Substitutions in a minibinder against MopA

The target is the molybdenum-pterin-binding protein MopA from Pseudomonadota.

Target sequence: MAEPSDTPDSAPRLRIRLSYGDGQVMGPGKAELMEGIARTGSISAAGRAMGMSYKRAWQLVDTMNSMFANPLVSSSRGGAKGGGAHLTEAGEEVLAAYRALEEASRTAGAPALARLAALRSDMSDGK

Starting binder sequence: DELLETTVRFTLRGDRVEIRVTVFVEDTAEAREILAEAARALRRAARSRRVREIVRTLRRLGKNPGPDELTVQ

Structure prediction before any mutation:
């Protein structure tokens, strides 16, 4: 079995955006930030994990908290260990729905996406 | 090799779902046809009961849910 060494990353990417009538968008970046907040309890830590500035992470939280009937992220001022954050019940429901939509889409598109990925590895140079 | 992309857009009671598929492959008729097949599959999935239920949840959580003709059914 030969070791692969020269193949570039060519995996198909699937991005889902939910656009609302006021122009606001729920997309992969906001979903990833929500997951990071759920894992770490910290908006700052979640943003850092994504390579995002502190200011940008808080801007996204402010946007998300204005998009739906209820805030998606609840945060508190720091105490002895700093402030904390978590997803609200609405935040958990929105994130779950977004990821379910993403999974349904990935499942539906998977056969075609796999064929596209295979086309890259079949490019001939050694006939 | 070139970056190929297609977008599937559909409206869910005034809100839009945009699904963008991007892949880095040689731009050939075969690659374009397979990408079109992916787009068709995504459009079919959007009509499924599962996706409709997901969208209903997202609308229920929204600021201004419209008249709920879906809950009258």
């Amino acid at each position: 079995m030969a070791e692969p060494s020269d193949t570039p990353d060519s995996a198909p990417r699937l991005r889902i955006r939910l656009s609302y009538g006021d122009g606001q968008v729920m997309g992969p970046g906001k979903a990833e930030l929500m997951e990071g907040i759920a894992r770490t309890g910290s908006i700052s830590a979640a943003g850092r994990a994504m390579g995002m500035s502190y200011k940008r992470a808080w801007q996204l939280v402010d946007t998300m908290n204005s998009m739906f009937a209820n805030p998606l992220v609840s945060s508190s001022r720091g105490g002895a260990k700093g402030g904390g954050a978590h997803l609200t019940e609405a935040g958990e429901e929105v994130l779950a729905a977004y990821r379910a939509l993403e999974e349904a889409s990935r499942t539906a598109g998977a056969p075609a996406l796999a064929r596209l990925a295979a086309l890259r590895s079949d490019m001939s140079d050694g006939k | 090799d070139e970056l190929l992309e297609t977008t599937v857009r559909f409206t869910l009671r005034g809100d839009r779902v945009e699904i963008r598929v991007t892949v880095f492959v040689e731009d050939t008729a075969e690659a374009r046809e397979i990408l079109a097949e992916a787009a068709r599959a995504l459009r079919r999935a959007a009509r499924s009961r599962r996706v409709r239920e997901i969208v209903r949840t997202l609308r229920r959580l929204g600021k201004n849910p419209g008249p709920d003709e879906l809950t009258v059914q």

However plausible they look, the structures and binding effects here are predictions, not measurements.

The first variant applies E18W/L61Y to the starting design, our initial template. Binder E18 pairs its backbone with target R17, while L61, in helix 2, hydrogen-bonds to the backbone of target A69 and rests against E93 and V94. The variant is predicted to bind more weakly. Both backbone bonds survive, the tryptophan lies over target R17 and S19, and the tyrosine adds target A90. These extra contacts do not explain the loss, and neither substitution can be singled out.

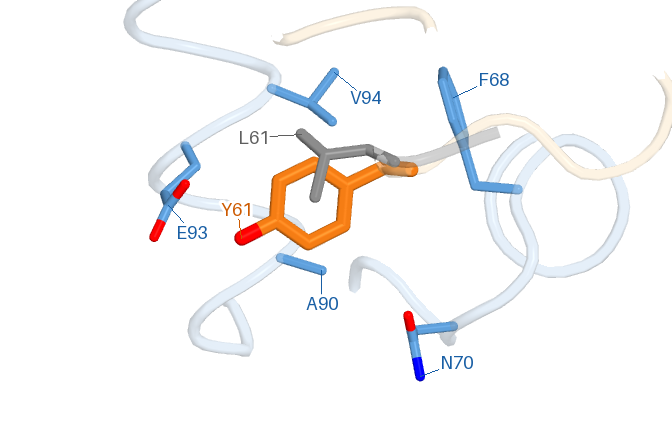
L61Y near target F68, A90, E93 and V94, with the old side chain gray, the new one orange and target residues blue. In every panel, a dashed line is a polar contact in that particular model; some don't hold up in repeat predictions, and the text doesn't count them.

I54V shortens a helix 2 residue that sits against target A97, A100 and L101. It is predicted to be neutral, and the template is unchanged. Valine gives up target A100 but holds A97 and L101, so isoleucine's extra methyl group probably contributes little.

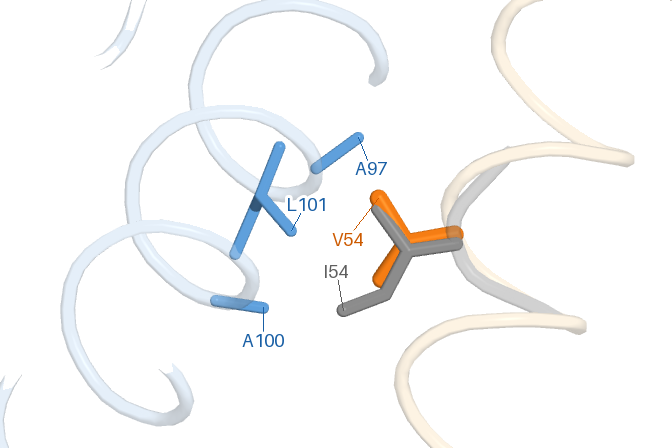
I54V beside target A97, A100 and L101.

One turn along, L58W replaces a leucine touching target L18, V94 and A97. The substitution is predicted to be tolerated but is not kept. The indole trades target A97 for M26, F68 and Y98, which suggests a hydrophobic pocket with spare room but little reward for filling it.

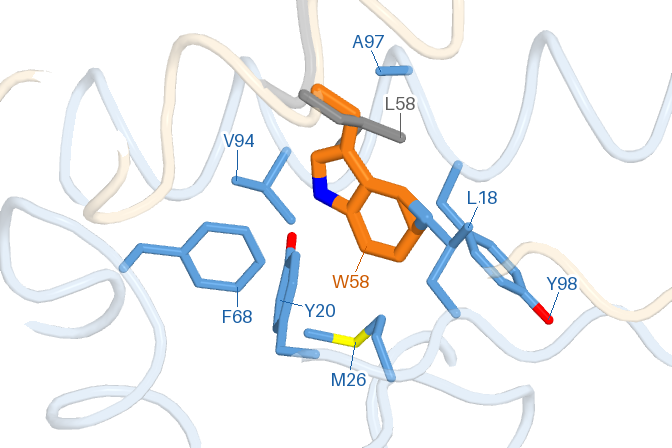
L58W among target L18, M26, F68, V94, A97 and Y98.

V25D changes a strand 2 valine that only grazes target L116 and R120. It scores below the template. The aspartate lies loosely by target L119 and R120 without forming a salt bridge, so it may lose some hydration and get nothing in return.

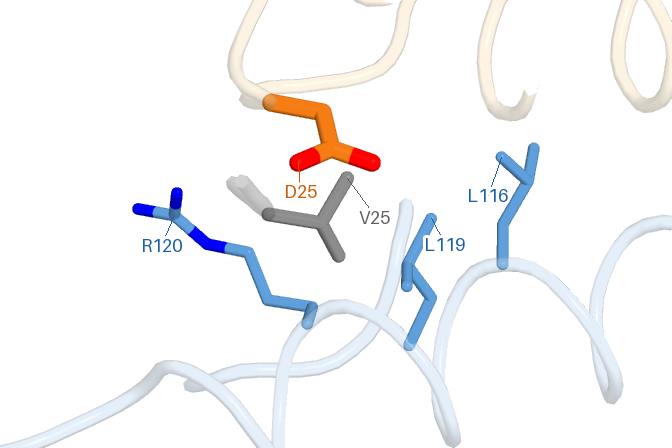
V25D with target L116, L119 and R120.

In R20M/L42K, the binder's arginine pairs its backbone with target R15 and lies near the like-charged target R17, while the helix 1 leucine contacts target S105. The pair is predicted to be deleterious. Methionine removes the charge conflict and leans on target R15, but lysine only skims target L14, S105, A108, G109 and L113. A charge in such nonpolar surroundings could outweigh any relief, though the two effects are not separated.

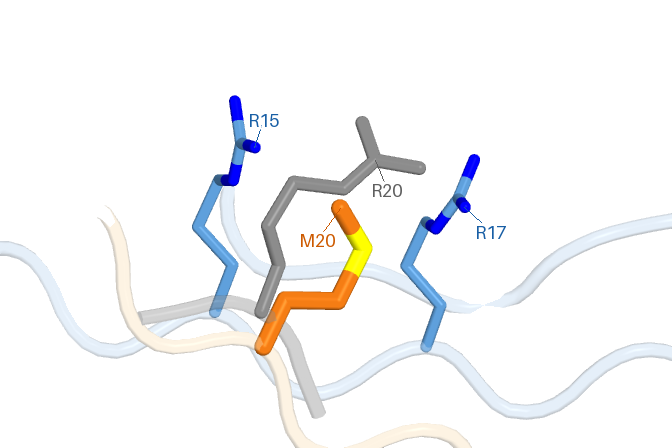
R20M next to target R15 and R17.

A38R/L58I alters both binder helices. A38 just brushes target A112, and L58 occupies the pocket at target L18, V94 and A97. This variant is predicted to bind much more weakly. The arginine presses against target G109, A112 and L113, the isoleucine loses target V94 while its backbone bonds to Y20, and the binder shifts position. Crowding by arginine, a poor fit of the branched isoleucine, or both could be responsible.

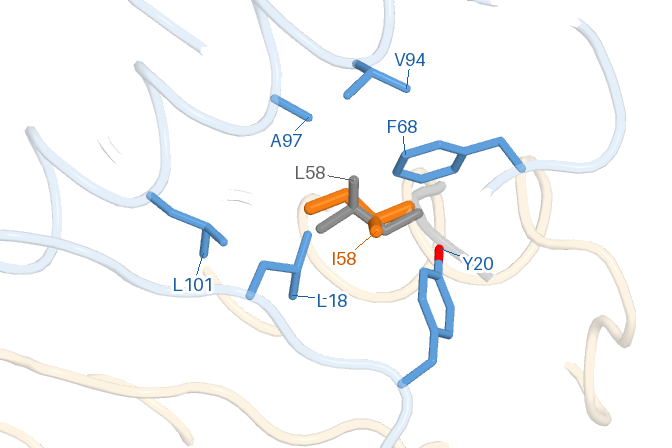
L58I with target L18, Y20, V94 and A97.

V21D replaces a valine in the middle of binder strand 2 that lightly touches target R13 and L113. It is predicted to be severely damaging. The aspartate loses target L113, and the binder settles into a different placement. A carboxylate probably cannot be buried beside these target leucines, and aspartate also favors strand structure less than valine does.

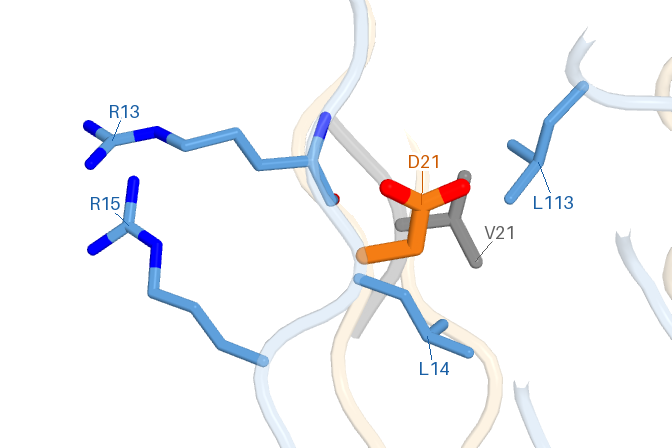
V21D near target R13, L14, R15 and L113.

A31F enlarges a helix 1 alanine in marginal contact with target L116 and L119. It scores level with the template and is set aside. The ring reaches target L116, L119 and M123, but binder I34 loses target L119 and binder V51 loses target L101, so gains and losses may cancel.

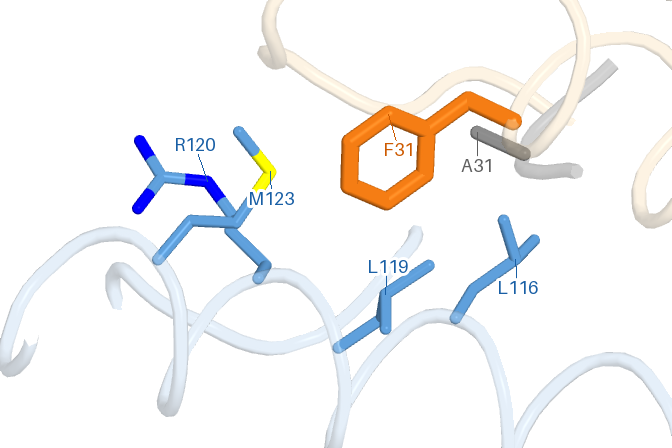
A31F facing target L116, L119, R120 and M123.

A31M/L61I changes that same alanine along with the binder leucine lying on target E93 and V94. The combination is predicted to be damaging. Methionine meets target L119 and M123, and isoleucine adds target F68 to the leucine's contacts, so the contacts offer no clear cause. Both variants altering binder L61 fall behind, hinting that leucine suits this helical position, but each carries a second substitution.

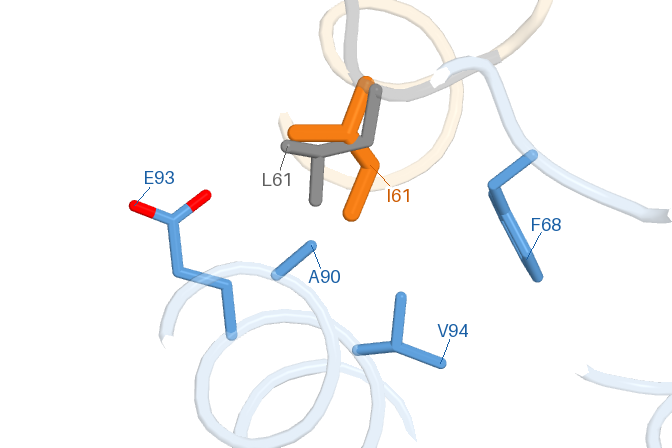
L61I beside target F68, A90, E93 and V94.

E26D/R59A shortens a loop glutamate that touches target M123 and a helix 2 arginine with no lasting target contact. The variant is predicted to bind much more tightly and becomes the template. Binder D26 has no stable hold on the target, while the backbones of binder L58 and A59 now hydrogen-bond to target Y20. Some contacts disappear, including the salt bridge from binder R60 to target E93. Removing the arginine may let helix 2 settle against target Y20, but the credit belongs to the pair.

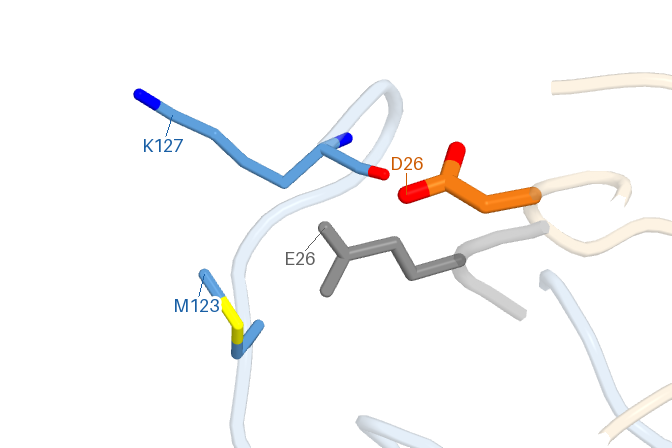
E26D with target M123 and K127.

On this template, I34F/N64R changes a helix 1 isoleucine nestled among target A112, R115, L116 and L119, plus a loop asparagine with no regular partner. It scores far below the template. Phenylalanine loses target A112, and the new arginine stays unengaged. A rigid ring may fit this spot less well than isoleucine, although an indirect effect of the added charge cannot be excluded.

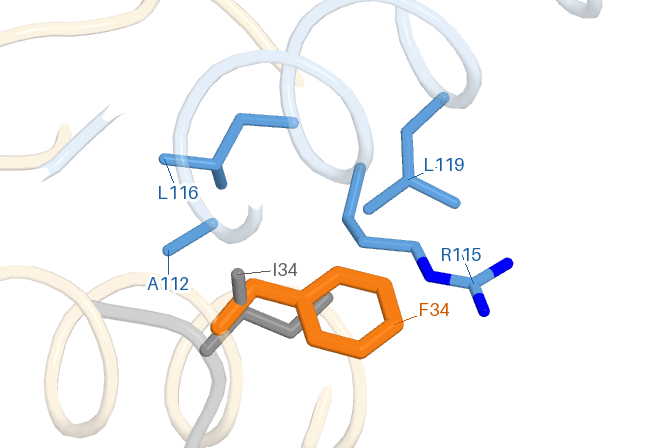
I34F among target A112, R115, L116 and L119.

R50L replaces a helix 2 arginine that hovers by target A100, E103 and A104. It is predicted to be strongly deleterious. Leucine retains only a faint contact with target A104. So small a change in contacts hardly explains the drop, though the arginine may supply longer-range attraction to target E103.

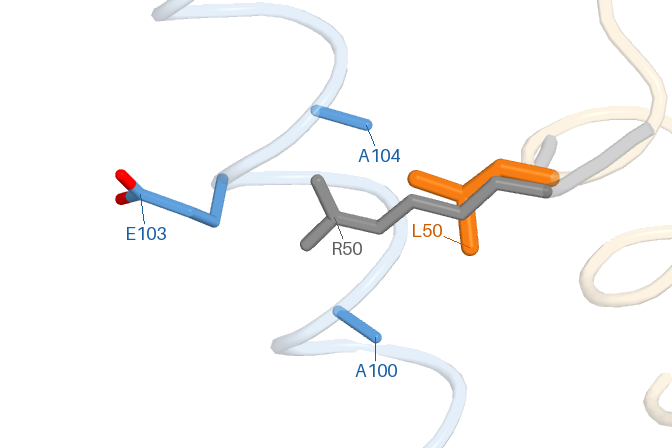
R50L near target A100, E103 and A104.

D1S/V21P changes the binder's first residue, here free of the target, and the strand 2 valine, which now rests on target L14. The variant is predicted to bind more weakly. Neither new residue keeps a target contact, the binder moves, and binder D15, R16 and V17 lose their hold on target Y20, S19 and L18. Proline lacks a backbone NH and distorts strands, making it the likelier cause.

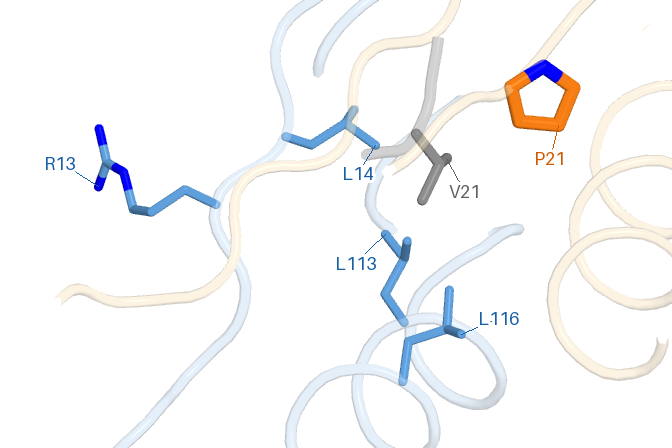
V21P with target R13, L14, L113 and L116.

At the start of binder strand 2, D15L replaces an aspartate lying against target Y20. It is predicted to be beneficial and joins E26D/R59A in the template. Leucine keeps target Y20 and also reaches L18. A nonpolar side chain presumably suits this aromatic and aliphatic patch better than a carboxylate that needs water around it.

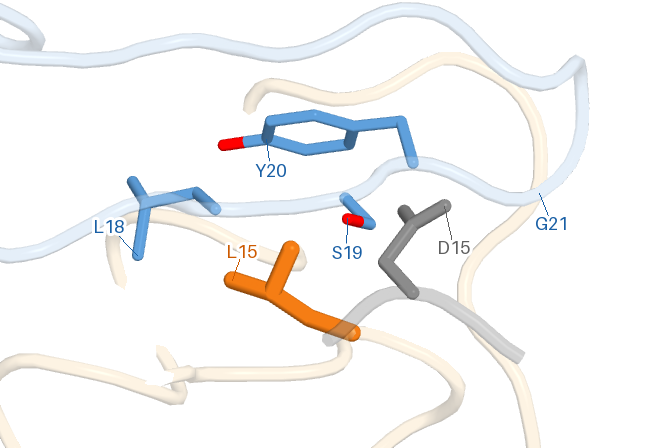
D15L alongside target L18, S19, Y20 and G21.

E18G/A38E removes the side chain from the binder residue paired with target R17 and lengthens the alanine near target A112. It is predicted to be neutral, so the template stands. Glycine preserves the backbone bond, and glutamate contacts target G109 and L113. Unless the two effects offset each other, binder position 18 works mainly through its backbone, and position 38 can accept more than alanine.

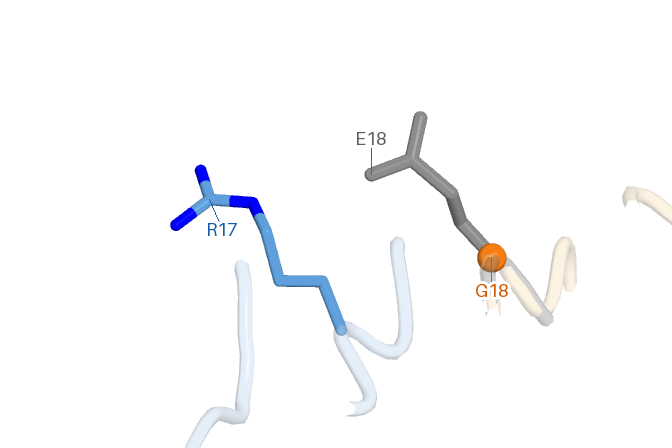
E18G opposite target R17.

G62W puts a large ring on a binder loop glycine that is in glancing contact with target Y20, M67, F68 and A69. It scores about the same as the template and is not adopted. Tryptophan spreads across target L18, S19, Y20, M26, M67 and F68. Meanwhile binder L15, L58 and K63 lose contacts with target L18, Y20 and M67, respectively, so the ring seems mostly to displace existing interactions.

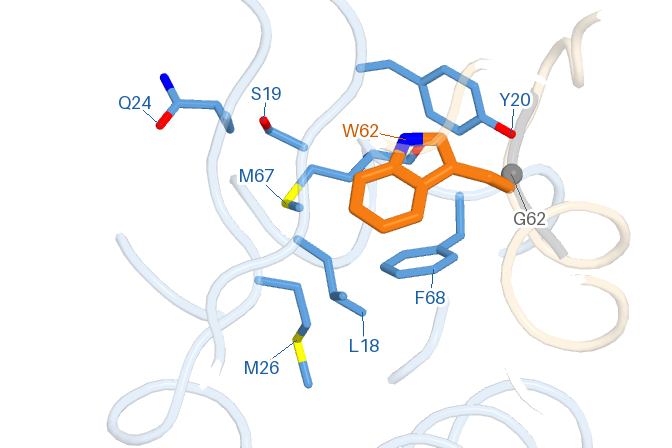
G62W with target L18, S19, Y20, M26, M67 and F68.

E30M swaps a helix 1 glutamate that leans on target L119. Predicted binding is essentially unchanged, and the template keeps glutamate. Methionine makes the same contact, suggesting that the hydrocarbon part of either side chain is enough.

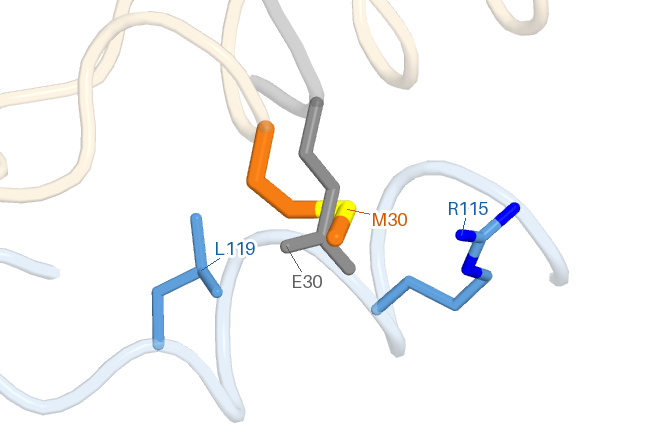
E30M near target R115 and L119.

In D1S/F24R, the binder's aspartate now touches target M123, and the backbone of the strand 2 phenylalanine hydrogen-bonds to target R120. The pair is predicted to be tolerated but is not carried forward. Serine loses the contact, and arginine only approaches target D9, S10 and R120. The original interactions therefore appear dispensable, which also supports blaming the proline in D1S/V21P.

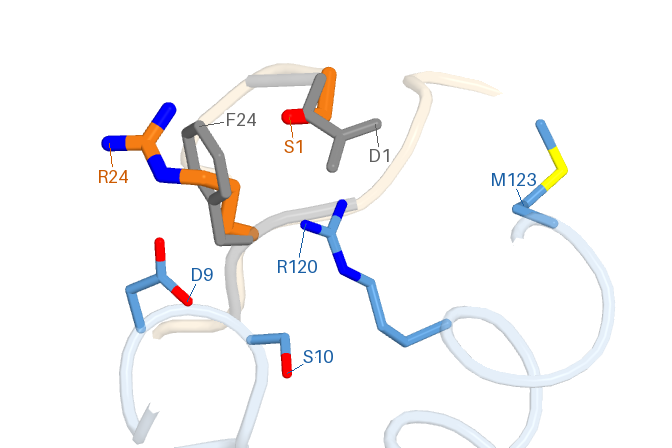
D1S/F24R with target D9, S10, R120 and M123.

V51F enlarges a helix 2 valine that scarcely reaches target L101 and A104. It is predicted to be neutral, leaving the template as it is. The ring makes fuller contact with target L101, A104 and S105, and the contacts do not show why this brings no gain.

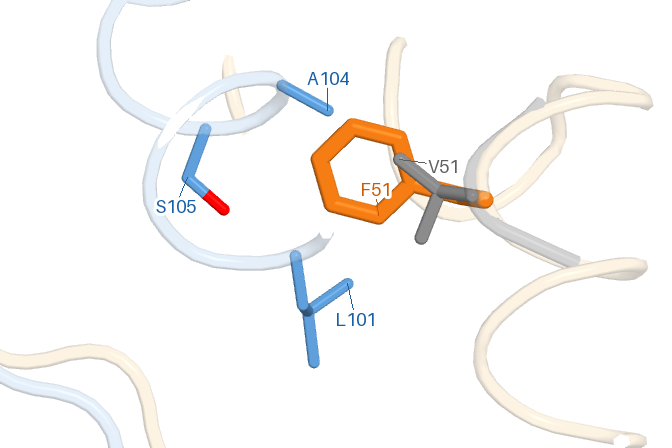
V51F beside target L101, A104 and S105.

The best design overall carries D15L/E26D/R59A. It is predicted to bind much more tightly than the start, with a confidently modelled interface.

Final binder sequence: DELLETTVRFTLRGLRVEIRVTVFVDDTAEAREILAEAARALRRAARSRRVREIVRTLARLGKNPGPDELTVQ

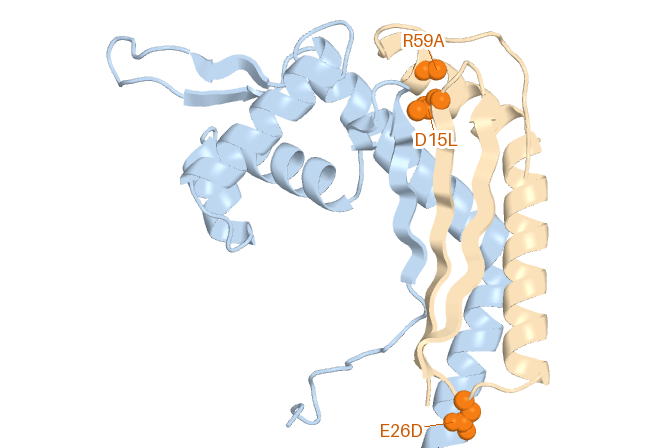
The final complex, with the target pale blue, the binder pale orange and side chains that differ from the start as orange spheres.

Against MopA, the predictions favor a binder that extends the target's sheet, with the backbones of binder R16, E18, R20 and T22 paired to target S19, R17, R15 and R13. The alternating binder residues L15, V17, I19, V21 and V23 form a nonpolar face against target Y20, L18, I16, L14 and P12. Leucine is preferred to aspartate at binder position 15, and valine to aspartate at 21 and 25. Proline at 21 also looks best avoided.

On the binder's helices, the predictions favor keeping aliphatic side chains: I34 against the target helix from A112 to L119, and I54, L58 and L61 along target E93 to L101. Valine at binder position 54 and tryptophan at 58 are acceptable. They also favor binder R50 over leucine, and D26 together with A59, a pairing that comes with backbone bonds to target Y20. Variants containing I34F, A38R, L42K, L58I or a replacement for L61 call for caution, although none of these is tested alone. Large aromatics at binder positions 31, 51 and 62 add contact without improving predicted binding, whereas lightly touching residues such as binder V21 and R50 can be costly to replace.